Target, the F subunit of a vacuolar H+-transporting two-sector ATPase from Pseudomonadota: MQAVAFIGDELSATGFRLAGAAVFIVPPSEAGEALETARAESELVLIAAAHARTVSADLLDEALRSVRPLTVVVEDVLSRQPPPDLELEMRRALGVEIA

Starting design, a 79-residue minibinder: SKEELKEKAFKELRENAIKAVREMVEEAKKKGEELSEEDLKEIVSFLKLFGQLEEKNSKNPKAKEIFREFKDQLISILN

Computed backbone of the complex, before any changes:
Amino acid sequence: MQAVAFIGDELSATGFRLAGAAVFIVPPSEAGEALETARAESELVLIAAAHARTVSADLLDEALRSVRPLTVVVEDVLSRQPPPDLELEMRRALGVEIA
Amino acid sequence: SKEELKEKAFKELRENAIKAVREMVEEAKKKGEELSEEDLKEIVSFLKLFGQLEEKNSKNPKAKEIFREFKDQLISILN
Repeated sequence: MQAVAFIGDELSATGFRLAGAAVFIVPPSEAGEALETARAESELVLIAAAHARTVSADLLDEALRSVRPLTVVVEDVLSRQPPPDLELEMRRALGVEIA
Repeated sequence: SKEELKEKAFKELRENAIKAVREMVEEAKKKGEELSEEDLKEIVSFLKLFGQLEEKNSKNPKAKEIFREFKDQLISILN
């Protein structure tokens, strides 16, 4: 049993893989299968919003209602413009430039 | 409860990230090198996504303090 799984694209998954999540890097069309597998193997399932949109409503509703495992939809902040002060704060904290 | 499960999972993500960053720094030291641009991007990517995930999903009143301490630990390892 894994603590956390993440379902999404490669860019978003890289950070969660660093933190030890079981990553499912799949195209959105395969998100339903990934969600079923992740729910069987993990206590918390994180699924990118783009991927969640392709999952059948019944499967997603069941996942979101479940207490064990929990499922949370993760907004894709890397494809959105983040708030300027949040991005600056993170860059200052790490001492790195983010492109 | 849902909150207890989330707190446990969030704690494990923080602890694993700290361990992974320490290992990255140790590996770079073996080579006499700084962390690669790719490694730094991985760390920043996690901080951005995890910070937003915690902000939107944690009801722990100490969540901001815990995240700040986590960031400080990572910065300490990187320096």

The site is largely hydrophobic, formed by the target's helix around Gly15, Phe16 and Leu18, neighboring strands bearing Val4, Leu44 and Leu70, and a helical stretch at Val77 and Leu78. The binder's first two helices supply most of the starting contacts. All structures and binding effects here are computed, not measured in a laboratory.

The first candidate carries p.Leu40Trp and p.Asn57Phe in the binder's second helix, and is disfavored by the calculation. Trp40 trades leucine's contact with target Val96 for Leu86, Glu87 and Met90, while Phe57, like the asparagine, only grazes target Val72. The binder shifts and its Lys71 loses a salt bridge to target Glu89, so the added bulk may displace more than it fills.

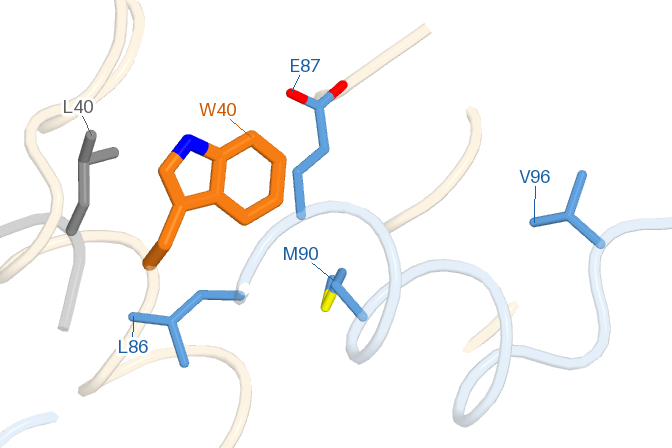
The p.Leu40Trp replacement near target Leu86, Glu87, Met90 and Val96, with the old side chain gray, the new one orange and target residues blue. Throughout, dashed lines are the polar contacts of just the one model drawn; the description keeps to bonds found in a majority of the models.

Next, p.Phe46Tyr in the second helix is predicted to destabilize the complex severely. Phe46 lies against target Gly15, Phe16 and Ala19, but the tyrosine variant cannot be docked reliably. A hydroxyl is the only difference, which suggests that this snug, nonpolar spot lacks the room or the hydrogen-bond partner for it.

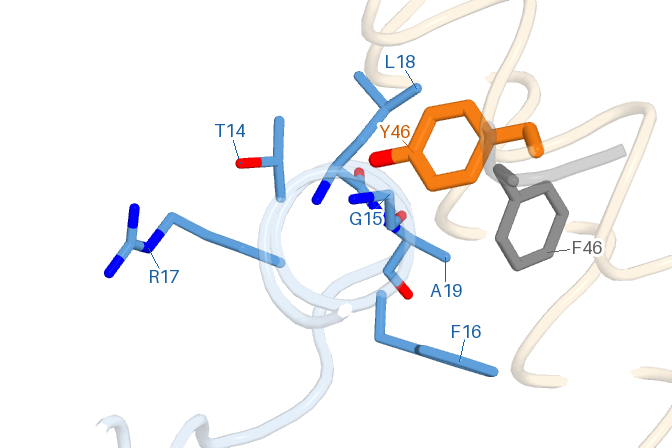
The p.Phe46Tyr variant laid onto the earlier pose, beside target Thr14 to Ala19.

Combining p.Lys2Ile, p.Glu42Arg and p.Val44Leu gives a large predicted loss. In the starting design, binder Lys2 rests on target Val67 and Leu70, Glu42 meets target Thr14, and Val44 brushes target Met90. No dependable binding mode emerges, and the cause cannot be assigned to one replacement.

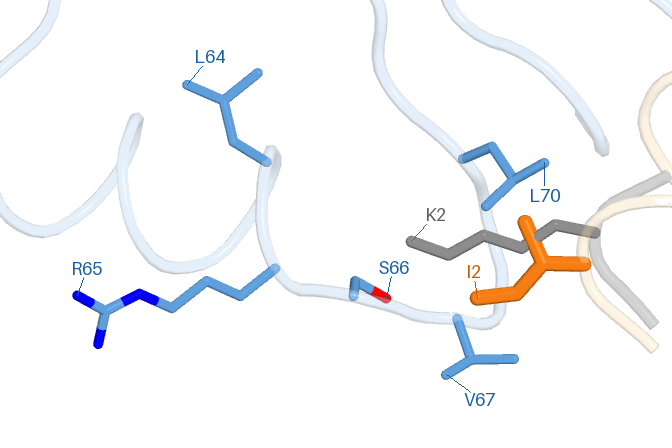
The p.Lys2Ile replacement with target Leu64 to Val67 and Leu70.

In the first helix, p.Val25Ala is predicted to be beneficial, and this candidate becomes the current lead. Neither side chain touches the target consistently. Elsewhere, binder Lys2 gains a hydrogen bond to the backbone of target Leu64, and binder Lys48 reaches target Leu78 and forms a salt bridge with Glu87, while binder Leu5 loosens from target Val67. The effect is presumably indirect, perhaps through how the helices settle together.

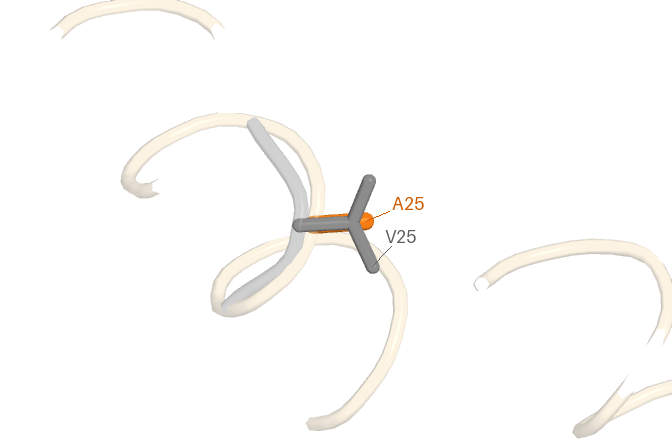
The p.Val25Ala replacement, with the old binder laid onto the new pose and no target residue close enough to draw.

The pair p.Met24Phe and p.Ile43Pro is strongly disfavored by the calculation. Binder Met24 and Ile43 both lie by target Leu18, the latter only loosely, and the variant finds no convincing placement. Proline probably disrupts the second helix, although the rigid phenylalanine could also contribute.

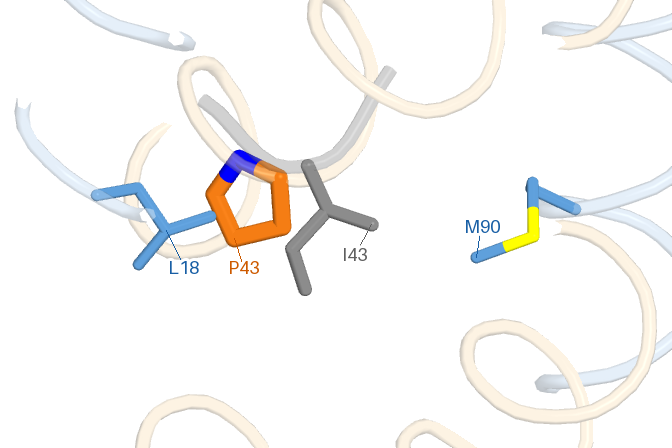
The p.Ile43Pro variant laid onto the earlier pose, near target Leu18 and Met90.

With p.Ala9Phe, p.Glu42Ala and p.Leu49His comes a predicted gain, and all three pass into the current lead. Phe9 extends the first helix's contact from target Leu44 to Glu43, while Ala42 largely withdraws from target Thr14. His49 keeps leucine's contacts with target Ser12 and Phe16, meets Val74 and Val77, and hydrogen-bonds to Ser12. Binder Lys48 loses its salt bridge. Histidine plausibly suits a greasy patch with a hydroxyl at its edge, but the credit belongs to the set.

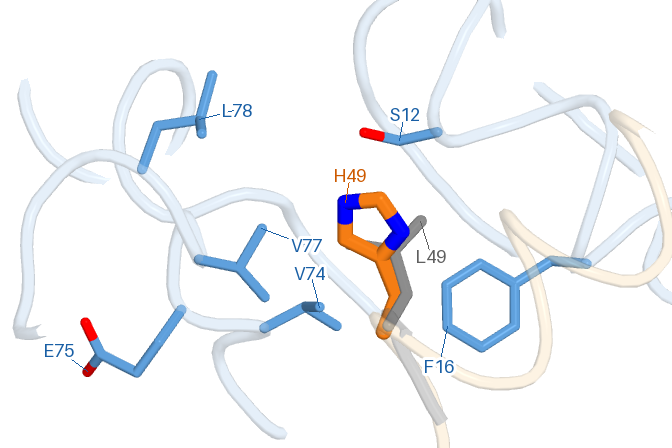
The p.Leu49His replacement among target Ser12, Phe16, Val74, Val77 and Leu78.

Three second-helix replacements, p.Lys41Arg, p.Ile43His and p.Phe50Leu, are predicted to be strongly deleterious. Arg41 only skims target Leu11, His43 takes over isoleucine's contact with target Leu18, and Leu50 loses a faint touch on target Phe16. Binder Leu13 and Met24 also come away from target Ala19 and Leu18. A polar ring beside Leu18, or a smaller residue at 50, may unsettle the packing between helices.

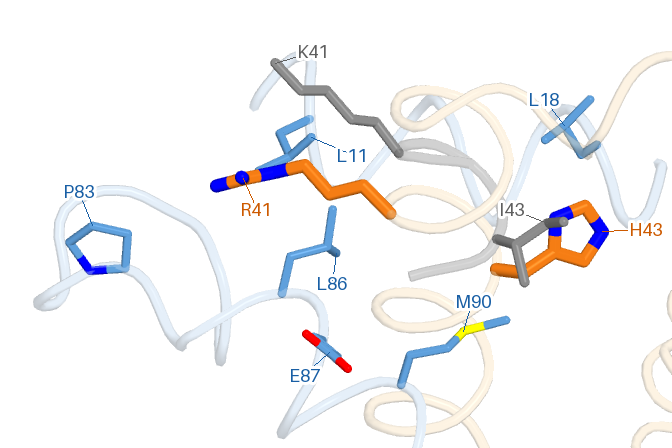
The p.Ile43His and p.Lys41Arg replacements near target Leu11, Leu18, Glu87 and Met90.

For p.Ala20Pro with p.Lys48Val, the calculation returns a large predicted loss. In the current lead, binder Ala20 sits against target Leu18 and Lys48 against target Leu86; the variant has no reliable docked structure. Proline, which cannot donate a backbone hydrogen bond within the first helix, is the likelier cause.

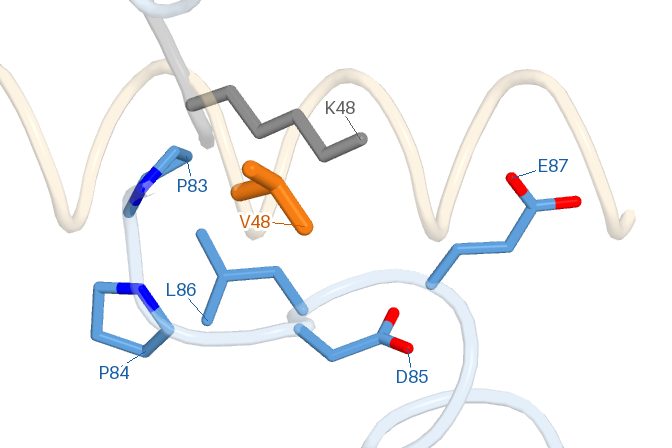
The p.Lys48Val variant laid onto the earlier pose, beside target Pro83 to Glu87.

Together, p.Asn16His, p.Lys41Ala and p.His49Lys are predicted to be neutral, leaving the current lead in place. His16 preserves the hydrogen bond to the backbone of target Ala19, and Ala41 stays peripheral. Lys49 still bonds to target Ser12 and lies on Phe16 and Val74, though it leaves Val77. Position 49 apparently accepts different side chains that combine a packing surface with a donor.

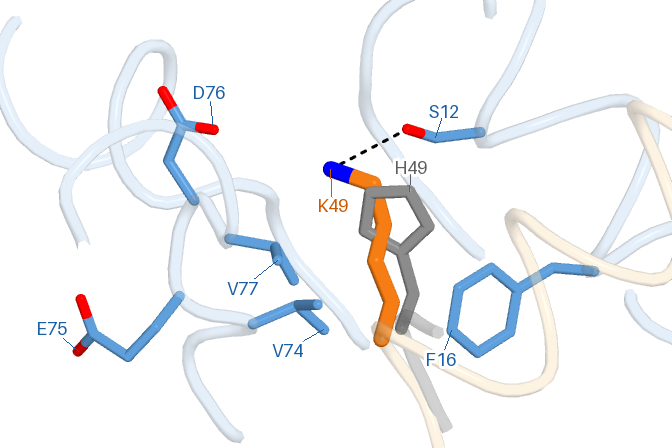
The p.His49Lys replacement with target Ser12, Phe16 and Val74 to Val77.

The candidate bearing p.Lys2Phe, p.Ile43Met and p.Ser45Arg is heavily disfavored by the calculation. It yields no trustworthy complex. Phenylalanine cannot make the side-chain hydrogen bond that lysine offers, and methionine alters the shape facing target Leu18. Binder Ser45 is close enough to bond to the backbone of target Leu11 and Gly15, so arginine may simply not fit.

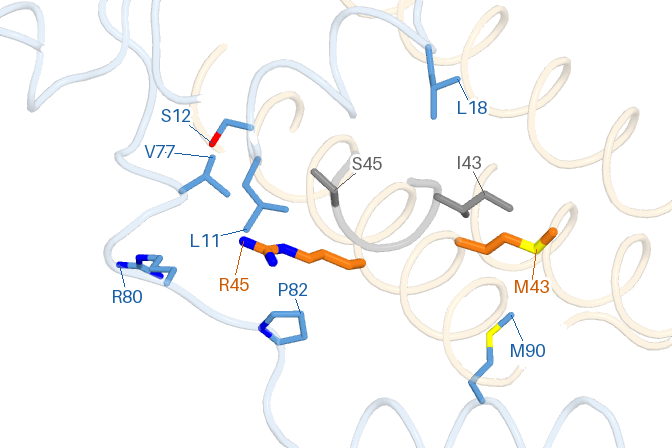
The p.Ser45Arg and p.Ile43Met replacements near target Leu11, Ser12, Leu18 and Met90.

Introducing p.Lys2Ser, p.Ala20Trp and p.Phe46Thr is predicted to destabilize the complex greatly. Ser2 stays on target Leu70 but loses the bond to Leu64. Trp20 contacts target Leu18 as alanine did, while binder Met24 loses it. Thr46 just reaches target Gly15 and abandons Phe16 and Ala19, probably leaving a hollow at the center of the interface.

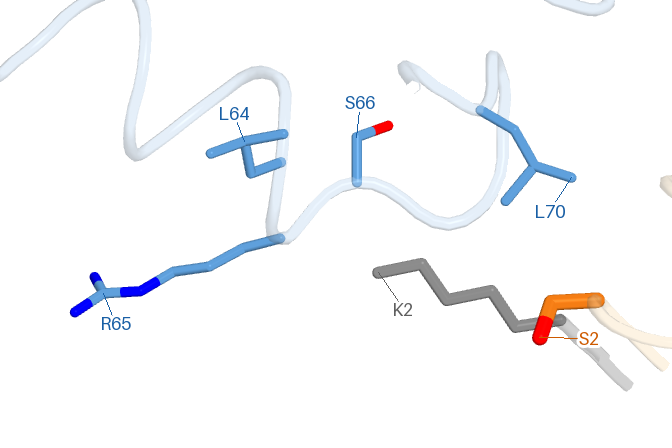
The p.Lys2Ser replacement beside target Leu64, Arg65, Ser66 and Leu70.

The adjacent replacements p.Val44Lys and p.Ser45Val are predicted to stabilize the complex, and both join the current lead. Lys44 gives up valine's contacts with target Glu87 and Met90. Val45 exchanges serine's backbone hydrogen bonds for packing against target Leu11, Ser12, Thr14, Gly15 and Leu78. A compact hydrophobic group appears to fill this recess well, though it is not tested alone. The gain comes even as binder Glu37 loses its salt bridge to target Arg91.

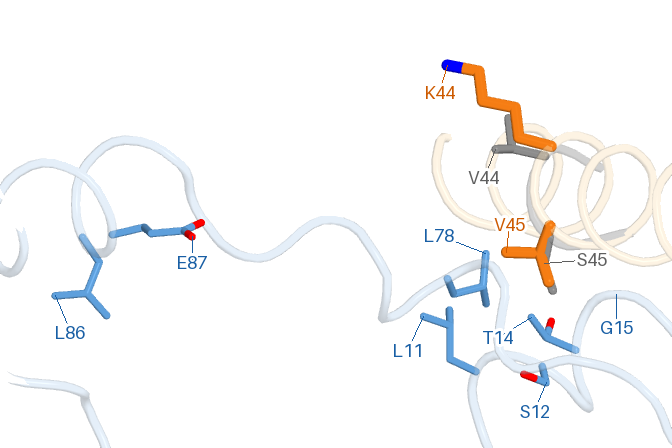
The p.Ser45Val and p.Val44Lys replacements with target Leu11, Ser12, Thr14, Gly15, Leu78 and Glu87.

A candidate with p.Leu13His, p.Ala20Ile and p.Phe46Ser shows a large predicted loss. Its position on the target is unresolved. Binder Leu13 ordinarily covers target Val4 and Ala19, and Phe46 covers Gly15, Phe16 and Ala19, so nonpolar contacts receive polar side chains just as position 20 grows beside target Leu18. Any of these could be responsible.

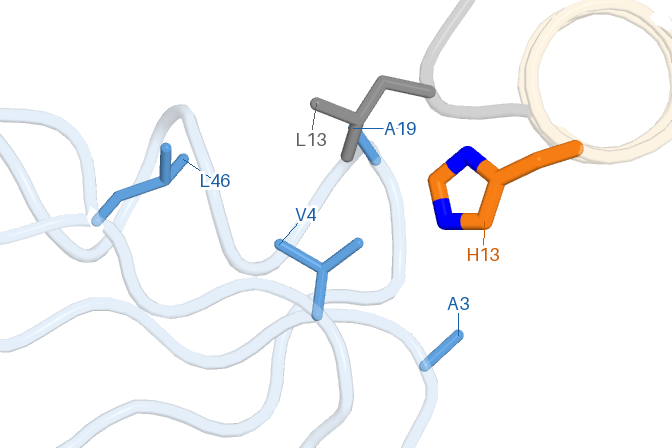
The p.Leu13His variant laid onto the earlier pose, near target Ala3, Val4, Ala19 and Leu46.

The set p.Leu5Tyr, p.Ala42His and p.Asn57Phe is predicted to be markedly deleterious. Tyr5 improves on leucine's light touch, resting on target Leu70 and bonding to Glu43, and Phe57 stays on target Val72. However, His42 meets target Thr14 instead of Leu18, binder Ile43 loses Leu18, and binder Val45 loses target Ser12 and Thr14. Histidine may wedge the second helix away, at a cost the new outer bond cannot repay.

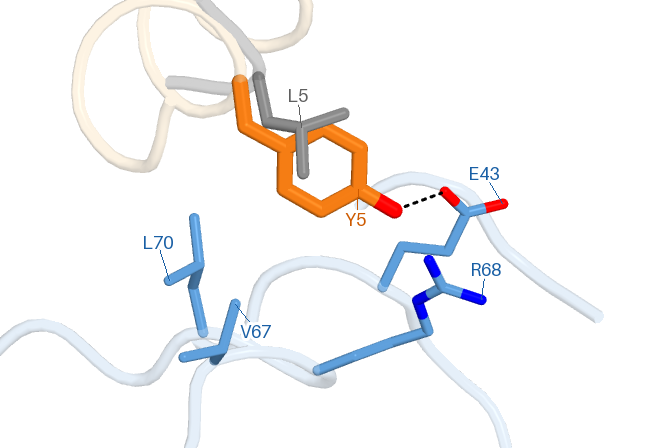
The p.Leu5Tyr replacement, old binder laid onto the new pose, with target Glu43, Val67, Arg68 and Leu70.

On its own, p.Ala17Ile in the first helix is disfavored by the calculation. Isoleucine presses on target Leu18 and Ala19, which alanine only skirts, but binder Ile43 loses Leu18. The larger side chain seems to compete for a surface that is already covered.

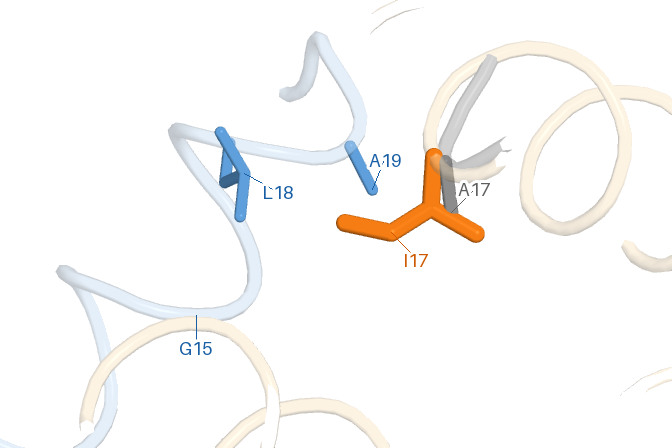
The p.Ala17Ile replacement, old binder laid onto the new pose, beside target Gly15, Leu18 and Ala19.

Pairing p.Phe10Leu with p.Asn16His produces a predicted loss. Leu10 drops a marginal contact with target Leu44, and His16 touches target Ala19 without the hydrogen bond; binder Leu13 also leaves Ala19. Histidine kept that bond in an earlier candidate, so the change at 10 may be altering how the first helix sits.

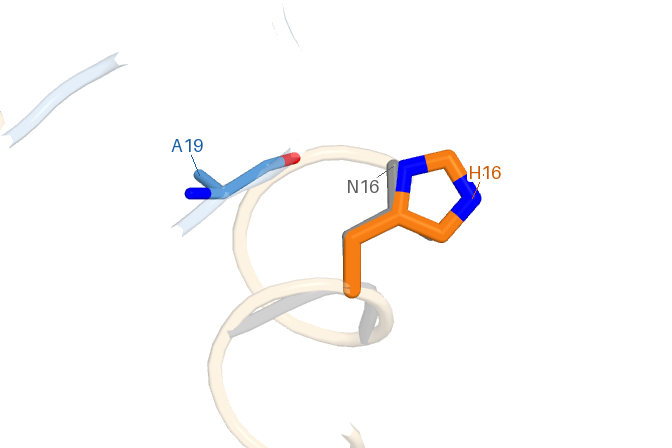
The p.Asn16His replacement, old binder laid onto the new pose, next to target Ala19.

The single replacement p.Lys48Val is predicted to be neutral, and is not retained. Lysine lies along target Val77 and Leu78; valine keeps Leu78 and meets Pro82 and Leu86. The charge seems dispensable here, which supports blaming proline for the earlier result with p.Ala20Pro, although the background differs.

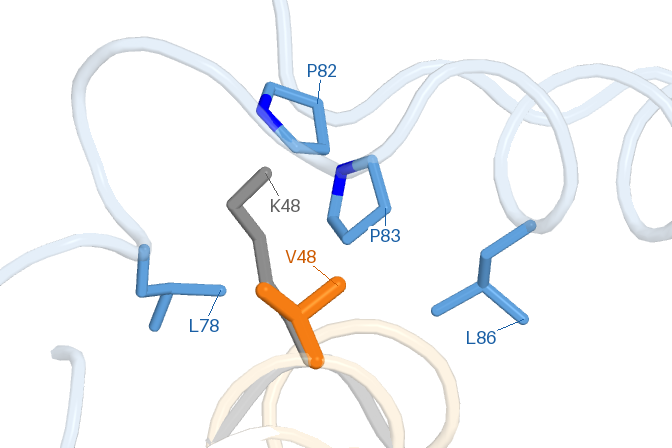
The p.Lys48Val replacement, old binder laid onto the new pose, with target Leu78, Pro82, Pro83 and Leu86.

Combining p.Leu5Asn, p.Met24Gln and p.Lys41Arg is predicted to destabilize the complex. Asn5 remains marginal by target Leu70, and Arg41 touches target Leu11 as lysine does. Gln24 hardly reaches target Leu18, which binder Ile43 also loses, and binder Lys2 no longer bonds to target Leu64. Poorer nonpolar cover of Leu18 is a plausible contributor.

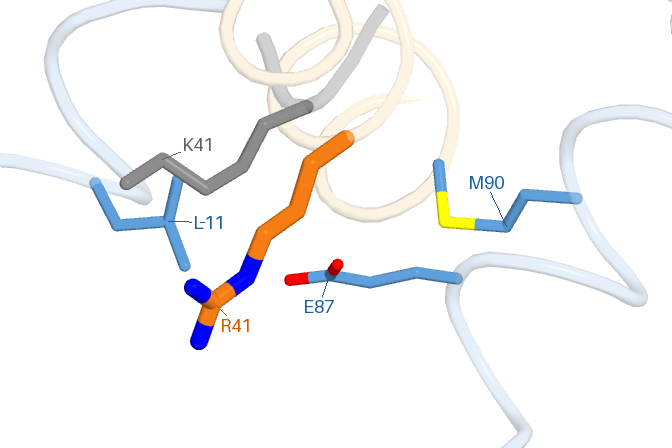
The p.Lys41Arg replacement, old binder laid onto the new pose, near target Leu11, Glu87 and Met90.

The best design overall carries p.Ala9Phe, p.Val25Ala, p.Glu42Ala, p.Val44Lys, p.Ser45Val and p.Leu49His. It is strongly favored over the start by the calculation, and its interface is modelled with confidence.

Final design: SKEELKEKFFKELRENAIKAVREMAEEAKKKGEELSEEDLKAIKVFLKHFGQLEEKNSKNPKAKEIFREFKDQLISILN

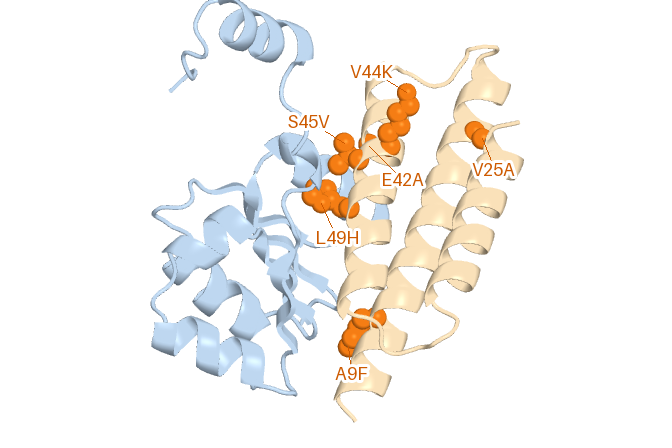
The whole final complex, with the target pale blue, the binder pale orange and side chains that differ from the start as orange spheres.

The predictions favor close nonpolar packing around the target's Leu11 to Ala19 stretch. At its center, they favor binder Phe46 over target Gly15, Phe16 and Ala19, with a compact Val45 beside it. Target Leu18 is best covered by the binder's small Ala20 and Ala42 together with hydrophobic Met24 and Ile43, while position 17 stays small. Binder Phe9 and Leu13 extend the packing onto target Val4 and Leu44, and Leu53 onto target Leu46 and Val72.

The favored polar contacts border this core: a donor at binder position 49, histidine or possibly lysine, for target Ser12, and binder Asn16 and Lys2 for the backbone at target Ala19 and Leu64. Position 48 accepts lysine or valine, and salt bridges to the target's C-terminal region appear expendable. The predictions argue against a hydroxyl at 46 and extra bulk at 17. Less certainly, since these changes come in combinations, they also discourage helical prolines, large side chains at 20, 42 or 45, and polar residues at 13, 24 or 43.